Biochemist: What are the two sequences?

Structural biologist: The target, an AAA family ATPase from Lachnospiraceae: MDNKKQCIILIGPMGVGKTTISKKLAKQLGLPYIDCDGMRHKYYAQMSGYNKKYVRQLQKNNEALAYYQYMNPFELIYIEQILNQYPRGIFDFGAGHSVYDIKAHKDKMMILLRPYQYVYMLRYCGDKEESIQALSRRHRLPYGISSEFYNIINRLYIESNCNIRLAKYIVDTKGKTVQQVVDQIKRQLY

The starting design, a 63-residue minibinder: MREDIYREIERMSPEELRELVRKLKDRGNNPVYRFLYVSLAFSDDPDDLRQLKRILKQFLEAQ

The predicted pose of the binder on its target:
């Protein structure tokens, strides 16, 4: 509980610059950078019911809704484990780590994040459709993911109210440089 | 064969689902099935039980 003040959690859809901003914050604040997206597969591989070949099949077939629903239980348990394992740092959540379909899973994530004072949602802007359109033009696609899959899943993440409900602070990136966003976040830590 | 297992899950009563997930969570240290057991298997909400059936079918499909 006391170390939660040294934990900064960034959530939000793909393409808003979470990773760049997280890395700059970690460097400037002298805190560890916690790559939640990069570490996830190591944890998922230890979970019963998880199959990486099946995930790749869903991605190849553009089955974004099935992918989202399939991944939700693994993502939730993984985030609980990461939060328990790292007592301080900048937690760079993957876009899917904060968006859940089932009410019980949404409620569990609310409980997990409740003790954290610094939960920042990065979004393009407050208008969901404008955000969807802007972020469809800003993607560098992850390996093995089509533009169609990316756009479907990212629309789902943006349209969801999960991030807004979890966030203690909302930061719009529209019209701002990376440094301006970093400075805005740092000012609020006071 | 897979269709038979799918139909079996679909027809399960809430008690049968609870018992299935209980057995799955007890097979080693399985945080995912423990989470599903606590969060969904004891729910009185029909939607939660329908979602639990969907999750179990999808896990089966992933095999």
């Amino acid at each position: 509980m006391d170390n939660k003040k040294q934990c900064i959690i960034l959530i939000g859809p793909m393409g808003v610059g979470k990773t760049t901003i997280s890395k700059k914050l970690a460097k400037q604040l002298g805190l560890p950078y916690i790559d939640c997206d990069g570490m996830r597969h190591k944890y998922y591989a230890q979970m019963s019911g998880y199959n990486k070949k099946y995930v790749r099949q869903l991605q190849k077939n553009n089955e974004a809704l099935a992918y989202y629903q399939y991944m939700n239980p693994f993502e939730l348990i993984y985030i609980e484990q990461i939060l328990n394992q790292y007592p301080r740092g900048i937690f760079d959540f993957g876009a899917g780590h904060s968006v859940y379909d089932i009410k019980a899973h949404k409620d569990k994530m609310m409980i997990l994040l409740r003790p954290y004072q610094y939960v920042y949602m990065l979004r393009y802007c407050g208008d969901k459709e404008e955000s969807i359109q802007a972020l469809s033009r800003r993607h560098r696609l992850p390996y093995g993911i089509s533009s169609e899959f990316y756009n479907i899943i990212n629309r789902l993440y943006i349209e969801s109210n999960c991030n807004i409900r979890l966030a203690k602070y909302i930061v719009d990136t529209k019209g701002k440089t990376v440094q301006q966003v970093v400075d805005q976040i740092k000012r609020q830590l006071y | 064969m897979r269709e038979d297992i799918y139909r079996e899950i679909e027809r399960m009563s809430p008690e049968e689902l609870r018992e299935l997930v209980r057995k799955l969570k007890d097979r080693g240290n399985n945080p995912v099935y423990r989470f599903l057991y606590v969060s969904l298997a004891f729910s009185d909400d029909p939607d939660d039980l329908r979602q639990l059936k969907r999750i179990l079918k999808q896990f089966l499909e992933a095999q």

Biochemist: Where do they meet?

Structural biologist: Binder helices 3 and 4 cover the target's helical residues Tyr54, Gln69, Tyr70, Pro73, Phe74, Leu76 and Ile77, flanked by Met47 to Asn51 and Asp101 to Lys108. All structures and binding effects here are computed, with no experimental test.

Biochemist: Take N30S+F59V+A62N first. Binder Asn30 hydrogen-bonds to target Ser48, Phe59 contacts target Gly49, Tyr70 and Phe74, and Ala62 meets target Asn51, Tyr54 and Tyr70.

Structural biologist: Predicted binding is weaker. Ser30 loses the hydrogen bond, Val59 keeps only Gly49, and Asn62 trades Tyr70 for packing against Asn51. Their separate effects are unclear.

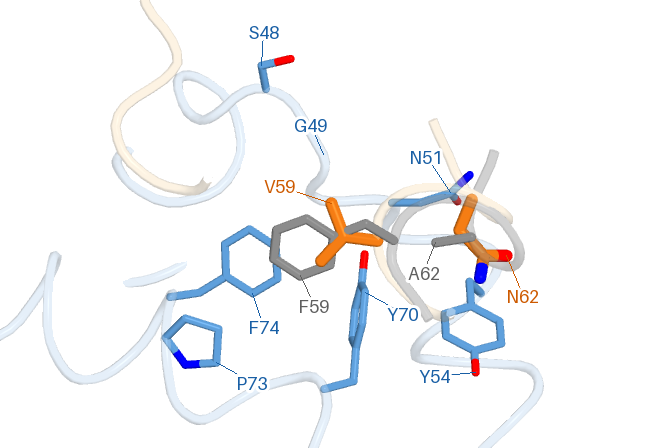
A62N and F59V near target Asn51, Tyr54 and Phe74, with old side chains gray, new ones orange and target residues blue. In every panel, a dashed line is a polar contact in that particular model; only those that persist from model to model count as bonds in the text.

Biochemist: What about F35W+D48I? Binder Phe35 sits against target Leu76, Ile77, His105 and Lys108, while Asp48 grazes target Ile102.

Structural biologist: A large predicted loss, with no reliable placement of the binder. Tryptophan may be too bulky for that patch.

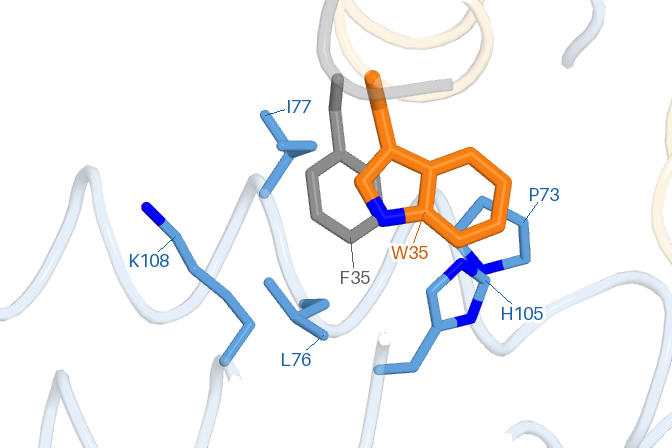
F35W overlaid on the earlier pose, near target Leu76, Ile77 and His105.

Biochemist: And V32L+Q58E+F59M? Binder Val32 touches target Met47 and Phe74. Gln58 contacts target Tyr54 and Tyr70 and hydrogen-bonds to the target backbone, next to binder Phe59.

Structural biologist: The modelled interface deteriorates. Leu32 leaves Met47 and reaches target Pro73 and Ile77, Glu58 bonds to target Asn51, and Met59 loses Tyr70. The binder shifts, perhaps costing more than the new contacts repay.

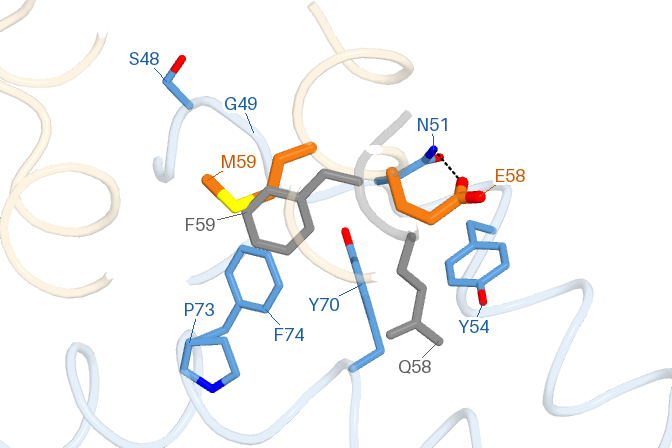
Q58E and F59M near target Asn51, Tyr70 and Phe74.

Biochemist: L40G+E61W+A62Q? Binder Leu40 rests on target Ile102, and Glu61 and Ala62 both touch target Tyr54.

Structural biologist: This is much less likely to bind, by the model, which finds no convincing pose. Glycine may destabilize helix 3, or the larger residues may crowd Tyr54.

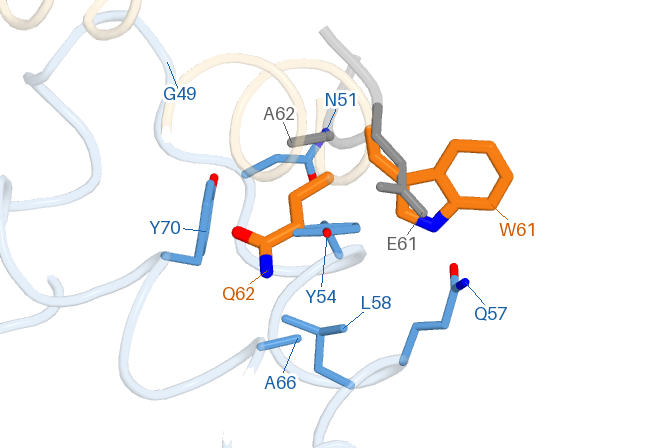
A62Q and E61W overlaid on the earlier pose, near target Asn51 and Tyr54.

Biochemist: F35L+Q58P+E61A takes the binder's ring off target Leu76 and Ile77, and changes two neighbors of target Tyr54.

Structural biologist: It is predicted to diminish binding. Leu35 keeps the old contacts and adds target Pro73, but Ala61 loses touch and binder Ala62 loses its bond to target Asn51. Proline, lacking a backbone NH, plausibly distorts helix 4.

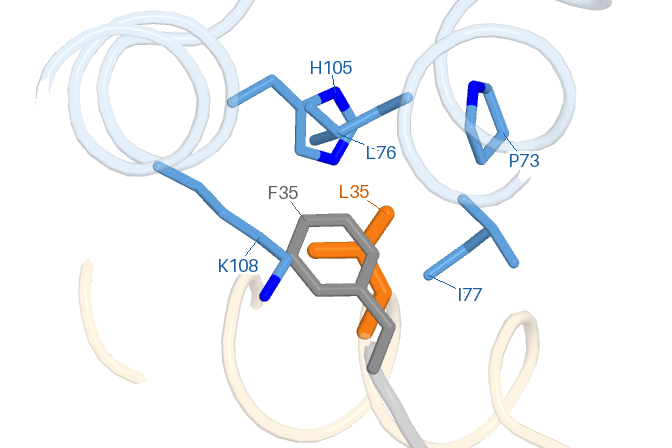
F35L among target Pro73, Leu76, Ile77, His105 and Lys108.

Biochemist: How does P31N+F35L+S39Y fare? Besides Phe35, it replaces binder Pro31, which brushes target Ile77, and Ser39, which skims target Ala104 and His105.

Structural biologist: Predicted binding is far weaker, and the pose is uncertain. Tyrosine may not fit beside His105, or Pro31 may help start helix 3.

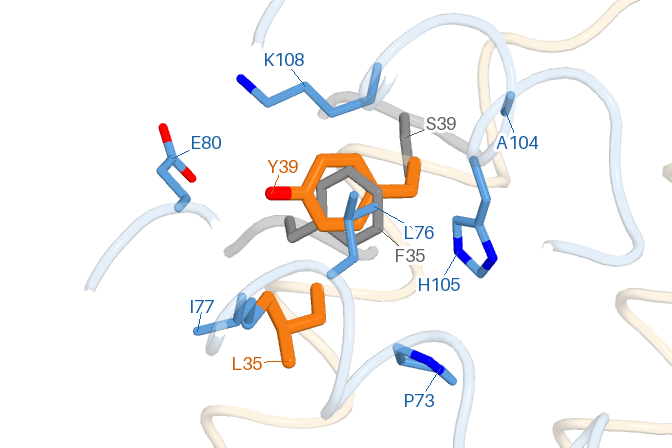
F35L and S39Y near target Ile77, Ala104 and His105.

Biochemist: F35L+F59V+A62N recombines substitutions at binder positions facing target Leu76, Phe74 and Asn51, respectively.

Structural biologist: The modelled interface improves, making this the running best. Leu35 adds target Pro73, Asn62 hydrogen-bonds to Asn51, and binder Ser39 bonds to target His105. Step one also had F59V+A62N, so the difference lies in having Leu35, keeping Asn30, or both. Flexible leucine may suit this largely aliphatic patch.

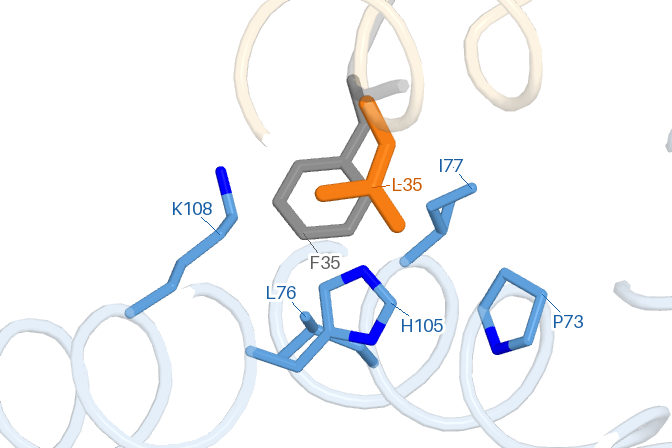
F35L beside target Pro73, Leu76 and Ile77.

Biochemist: From there, N30H+V32T+L52K? Binder Asn30 bonds to target Ser48, Val32 contacts target Phe74 and Ile77, and Leu52 touches target Ile102.

Structural biologist: The predicted loss is large, and no dependable complex emerges. Putting a hydroxyl and a charge against nonpolar surfaces is probably costly.

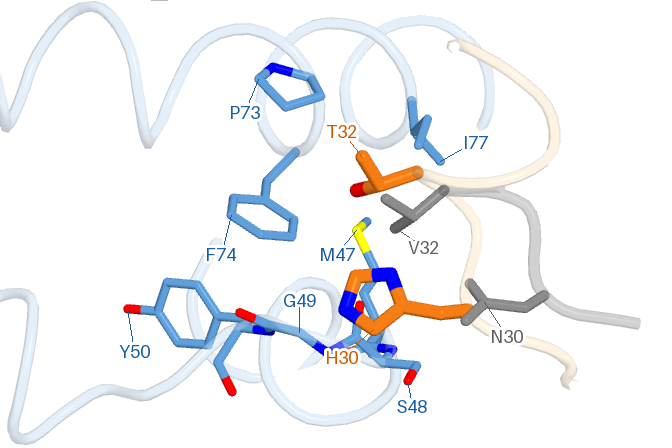
V32T and N30H overlaid on the earlier pose, near target Ser48, Phe74 and Ile77.

Biochemist: S39T+Q51K? Binder Ser39 hydrogen-bonds to target His105, and Gln51 bonds to target Asp101 while lying against Ile102.

Structural biologist: Predicted binding is stronger, and both substitutions carry forward. Thr39 keeps its bond and adds packing on His105, presumably through its methyl group. Lys51 forms a salt bridge with Asp101, and binder Asp44 gains one with target Lys103. Better fit and complementary charge could both contribute.

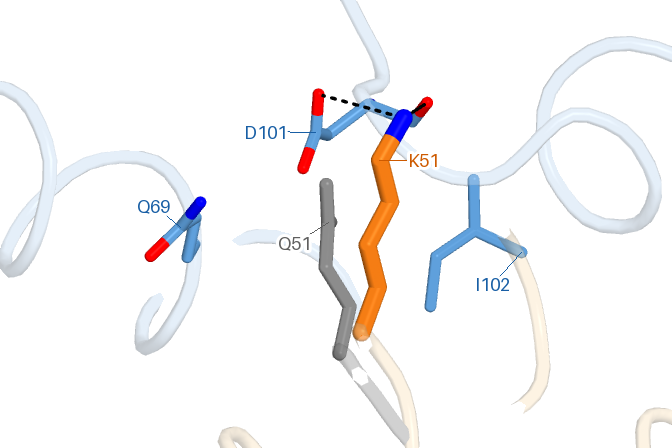
Q51K near target Asp101 and Ile102.

Biochemist: Then L35V+K51H+Q63L? Binder Leu35 covers the patch around target Leu76, Lys51 pairs with target Asp101, and Gln63 bonds to target Ser48.

Structural biologist: The modelled interface deteriorates sharply, leaving no trustworthy pose. Valine may be too short, and mostly neutral histidine is a poor salt-bridge partner.

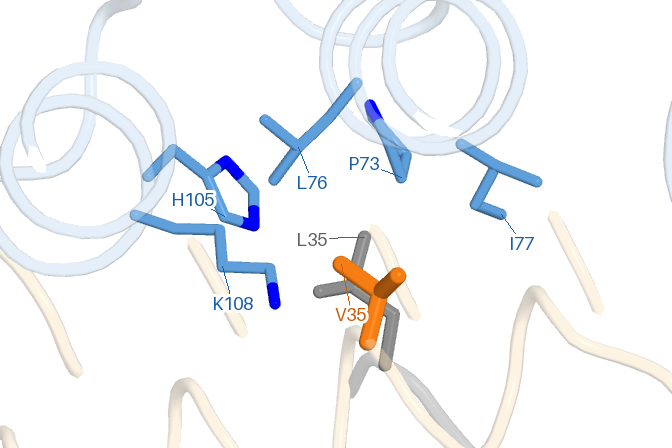
L35V near target Pro73, Leu76 and Ile77.

Biochemist: N30M+S43F+L52N? Binder Asn30 and Leu52 still meet target Ser48 and Ile102, and the loop residue Ser43 just reaches target Ala104.

Structural biologist: It is predicted to diminish binding greatly, with the placement unresolved. Methionine may suit Ser48 poorly, and asparagine would offer Ile102 little nonpolar surface.

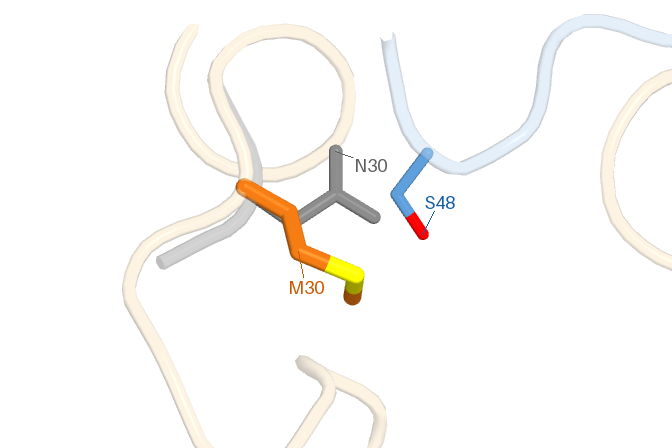
N30M near target Ser48.

Biochemist: What of S43Y+L52Y, at those same binder positions by target Ala104 and Ile102?

Structural biologist: A predicted loss. Tyr43 finds no lasting partner and Tyr52 still touches Ile102, but binder Asp48 loses contacts with target Lys103 and Ala104. The added bulk may disturb that edge.

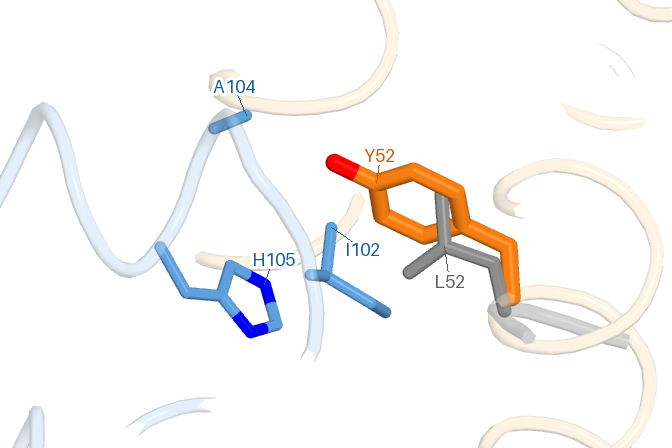
L52Y near target Ile102, Ala104 and His105.

Biochemist: N30S+D48Y+V59T? Binder Asn30 bonds to target Ser48, Asp48 bonds to the backbone of target Lys103 and Ala104, and Val59 only grazes the area around target Phe74.

Structural biologist: By the model, this is far less likely to bind, and it has no settled pose. Tyrosine probably cannot reproduce the compact carboxylate's backbone bonds, though the other substitutions may also matter.

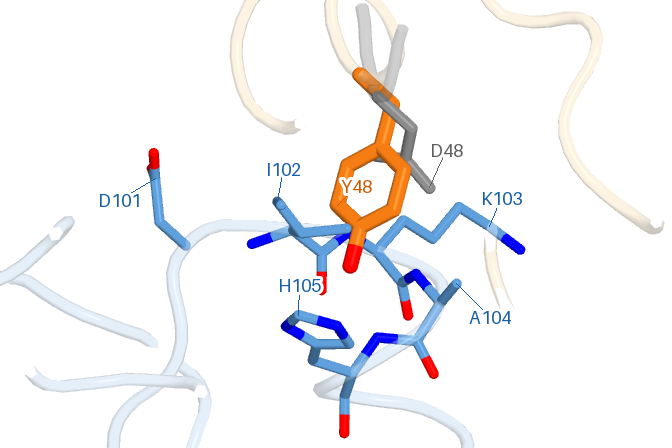
D48Y overlaid on the earlier pose, near target Ile102, Lys103 and Ala104.

Biochemist: V32W+L35W+Q58I? Binder Val32 and Leu35 share target Ile77, while Gln58 contacts target Tyr54, Ala66 and Tyr70.

Structural biologist: Predicted binding is much weaker. The binder adopts another pose, with both tryptophans on target Gln69 and Tyr70 and Ile58 disengaged. The original patch seems too tight for these rings.

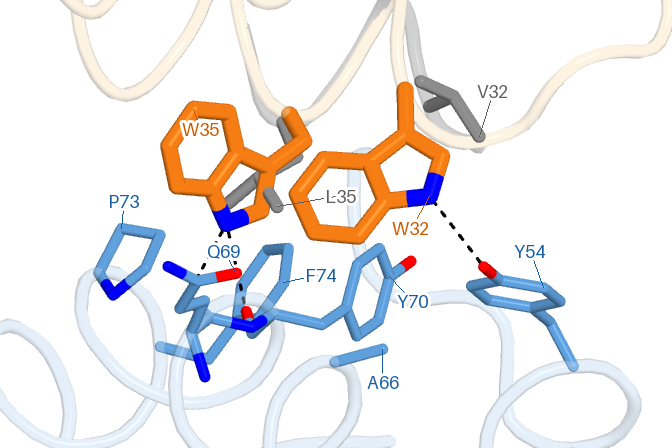
L35W and V32W near target Gln69 and Tyr70, with the old binder overlaid on the new pose.

Biochemist: V32I+T39E+I55R? Binder Val32 touches target Met47, Phe74 and Ile77, Thr39 bonds to target His105, and Ile55 contacts target Pro73 and Ile102.

Structural biologist: A steep predicted loss, without a credible pose. Long, charged side chains at 39 and 55 may be hard to bury.

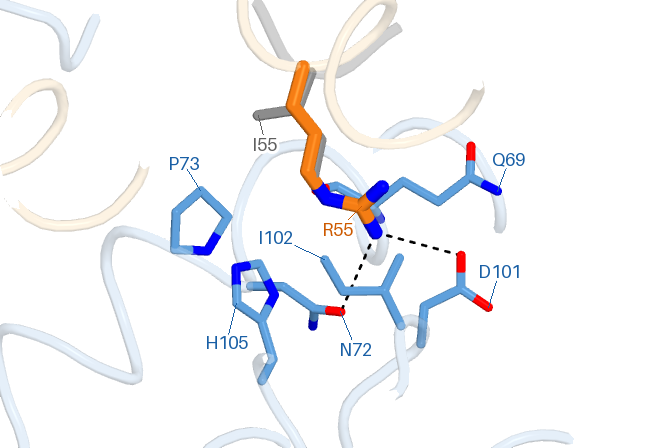
I55R near target Pro73 and Ile102.

Biochemist: S43I+Q58A+Q63D? Binder Ser43 brushes target Ala104, Gln58 hydrogen-bonds to target Tyr54 and Ala66, and Gln63 bonds to target Ser48.

Structural biologist: This is predicted to boost binding and becomes the running best. Ile43 makes no stable contact, Ala58 keeps only target Tyr70, and Asp63 lies against target Ser48 and Gly49. Hydrogen bonds disappear, so the contacts don't readily explain the gain. Alanine's preference for helices might help.

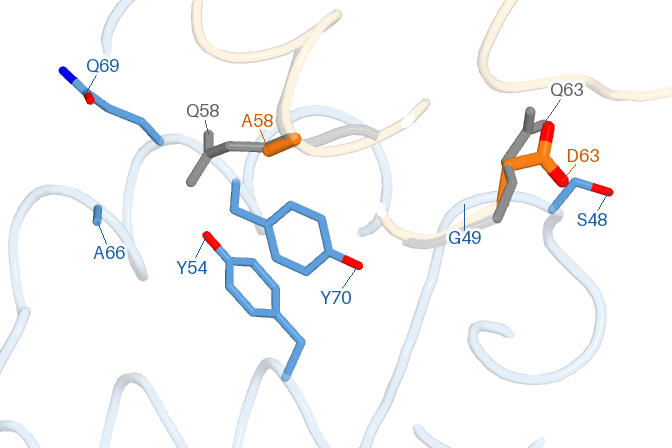
Q58A and Q63D near target Ser48, Gly49 and Tyr70.

Biochemist: Y6A+E10A+V32I? Binder Tyr6 and Glu10, in helix 1, have no regular partners, and Val32 still meets target Met47, Phe74 and Ile77.

Structural biologist: Predicted binding is essentially unchanged, so the running best stands. The alanines stay off the interface, and Ile32 trades Met47 for target Pro73. Isoleucine seems tolerated, pointing to T39E or I55R in step fifteen.

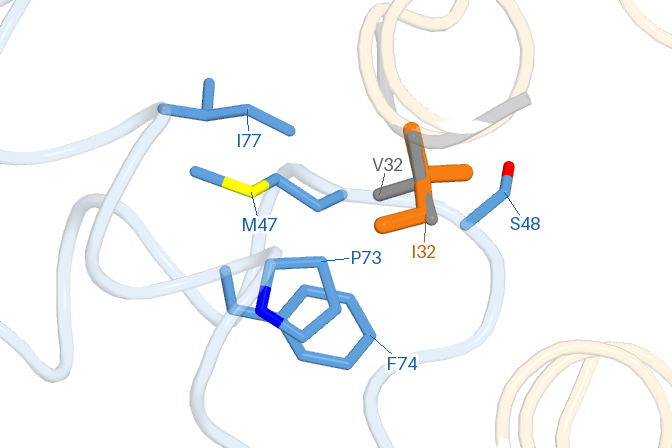
V32I near target Pro73, Phe74 and Ile77.

Biochemist: Which design is best overall?

Structural biologist: The one from step sixteen, carrying F35L+S39T+S43I+Q51K+Q58A+F59V+A62N+Q63D. Its predicted binding is far stronger than the start's, with a confidently modelled interface: MREDIYREIERMSPEELRELVRKLKDRGNNPVYRLLYVTLAFIDDPDDLRKLKRILKAVLEND

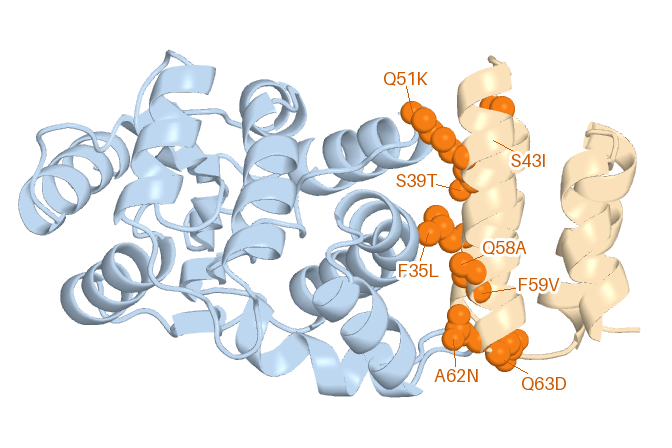
The final complex, with the target pale blue, the binder pale orange and side chains differing from the start as orange spheres.

Biochemist: So what does this target want?

Structural biologist: The predictions favor medium-sized aliphatic binder residues at the center: Val32 or Ile32 against target Phe74 and Ile77, Leu35 against target Pro73 and Leu76, Leu52 against target Ile102, and Ile55 against Pro73. Small Ala58 suffices at target Tyr70.

Around these, they favor well-matched polar groups: binder Thr39 for target His105, Lys51 for target Asp101, Asp48 for the target's Lys103 backbone, Asn62 for target Asn51, and Asn30 and Asp63 beside target Ser48.

They disfavor designs with tryptophan at 32 or 35, tyrosine at 39 or 48, polar residues at the nonpolar center, or glycine or proline within the contacting helices. Since substitutions always came in groups, each individual preference remains an inference.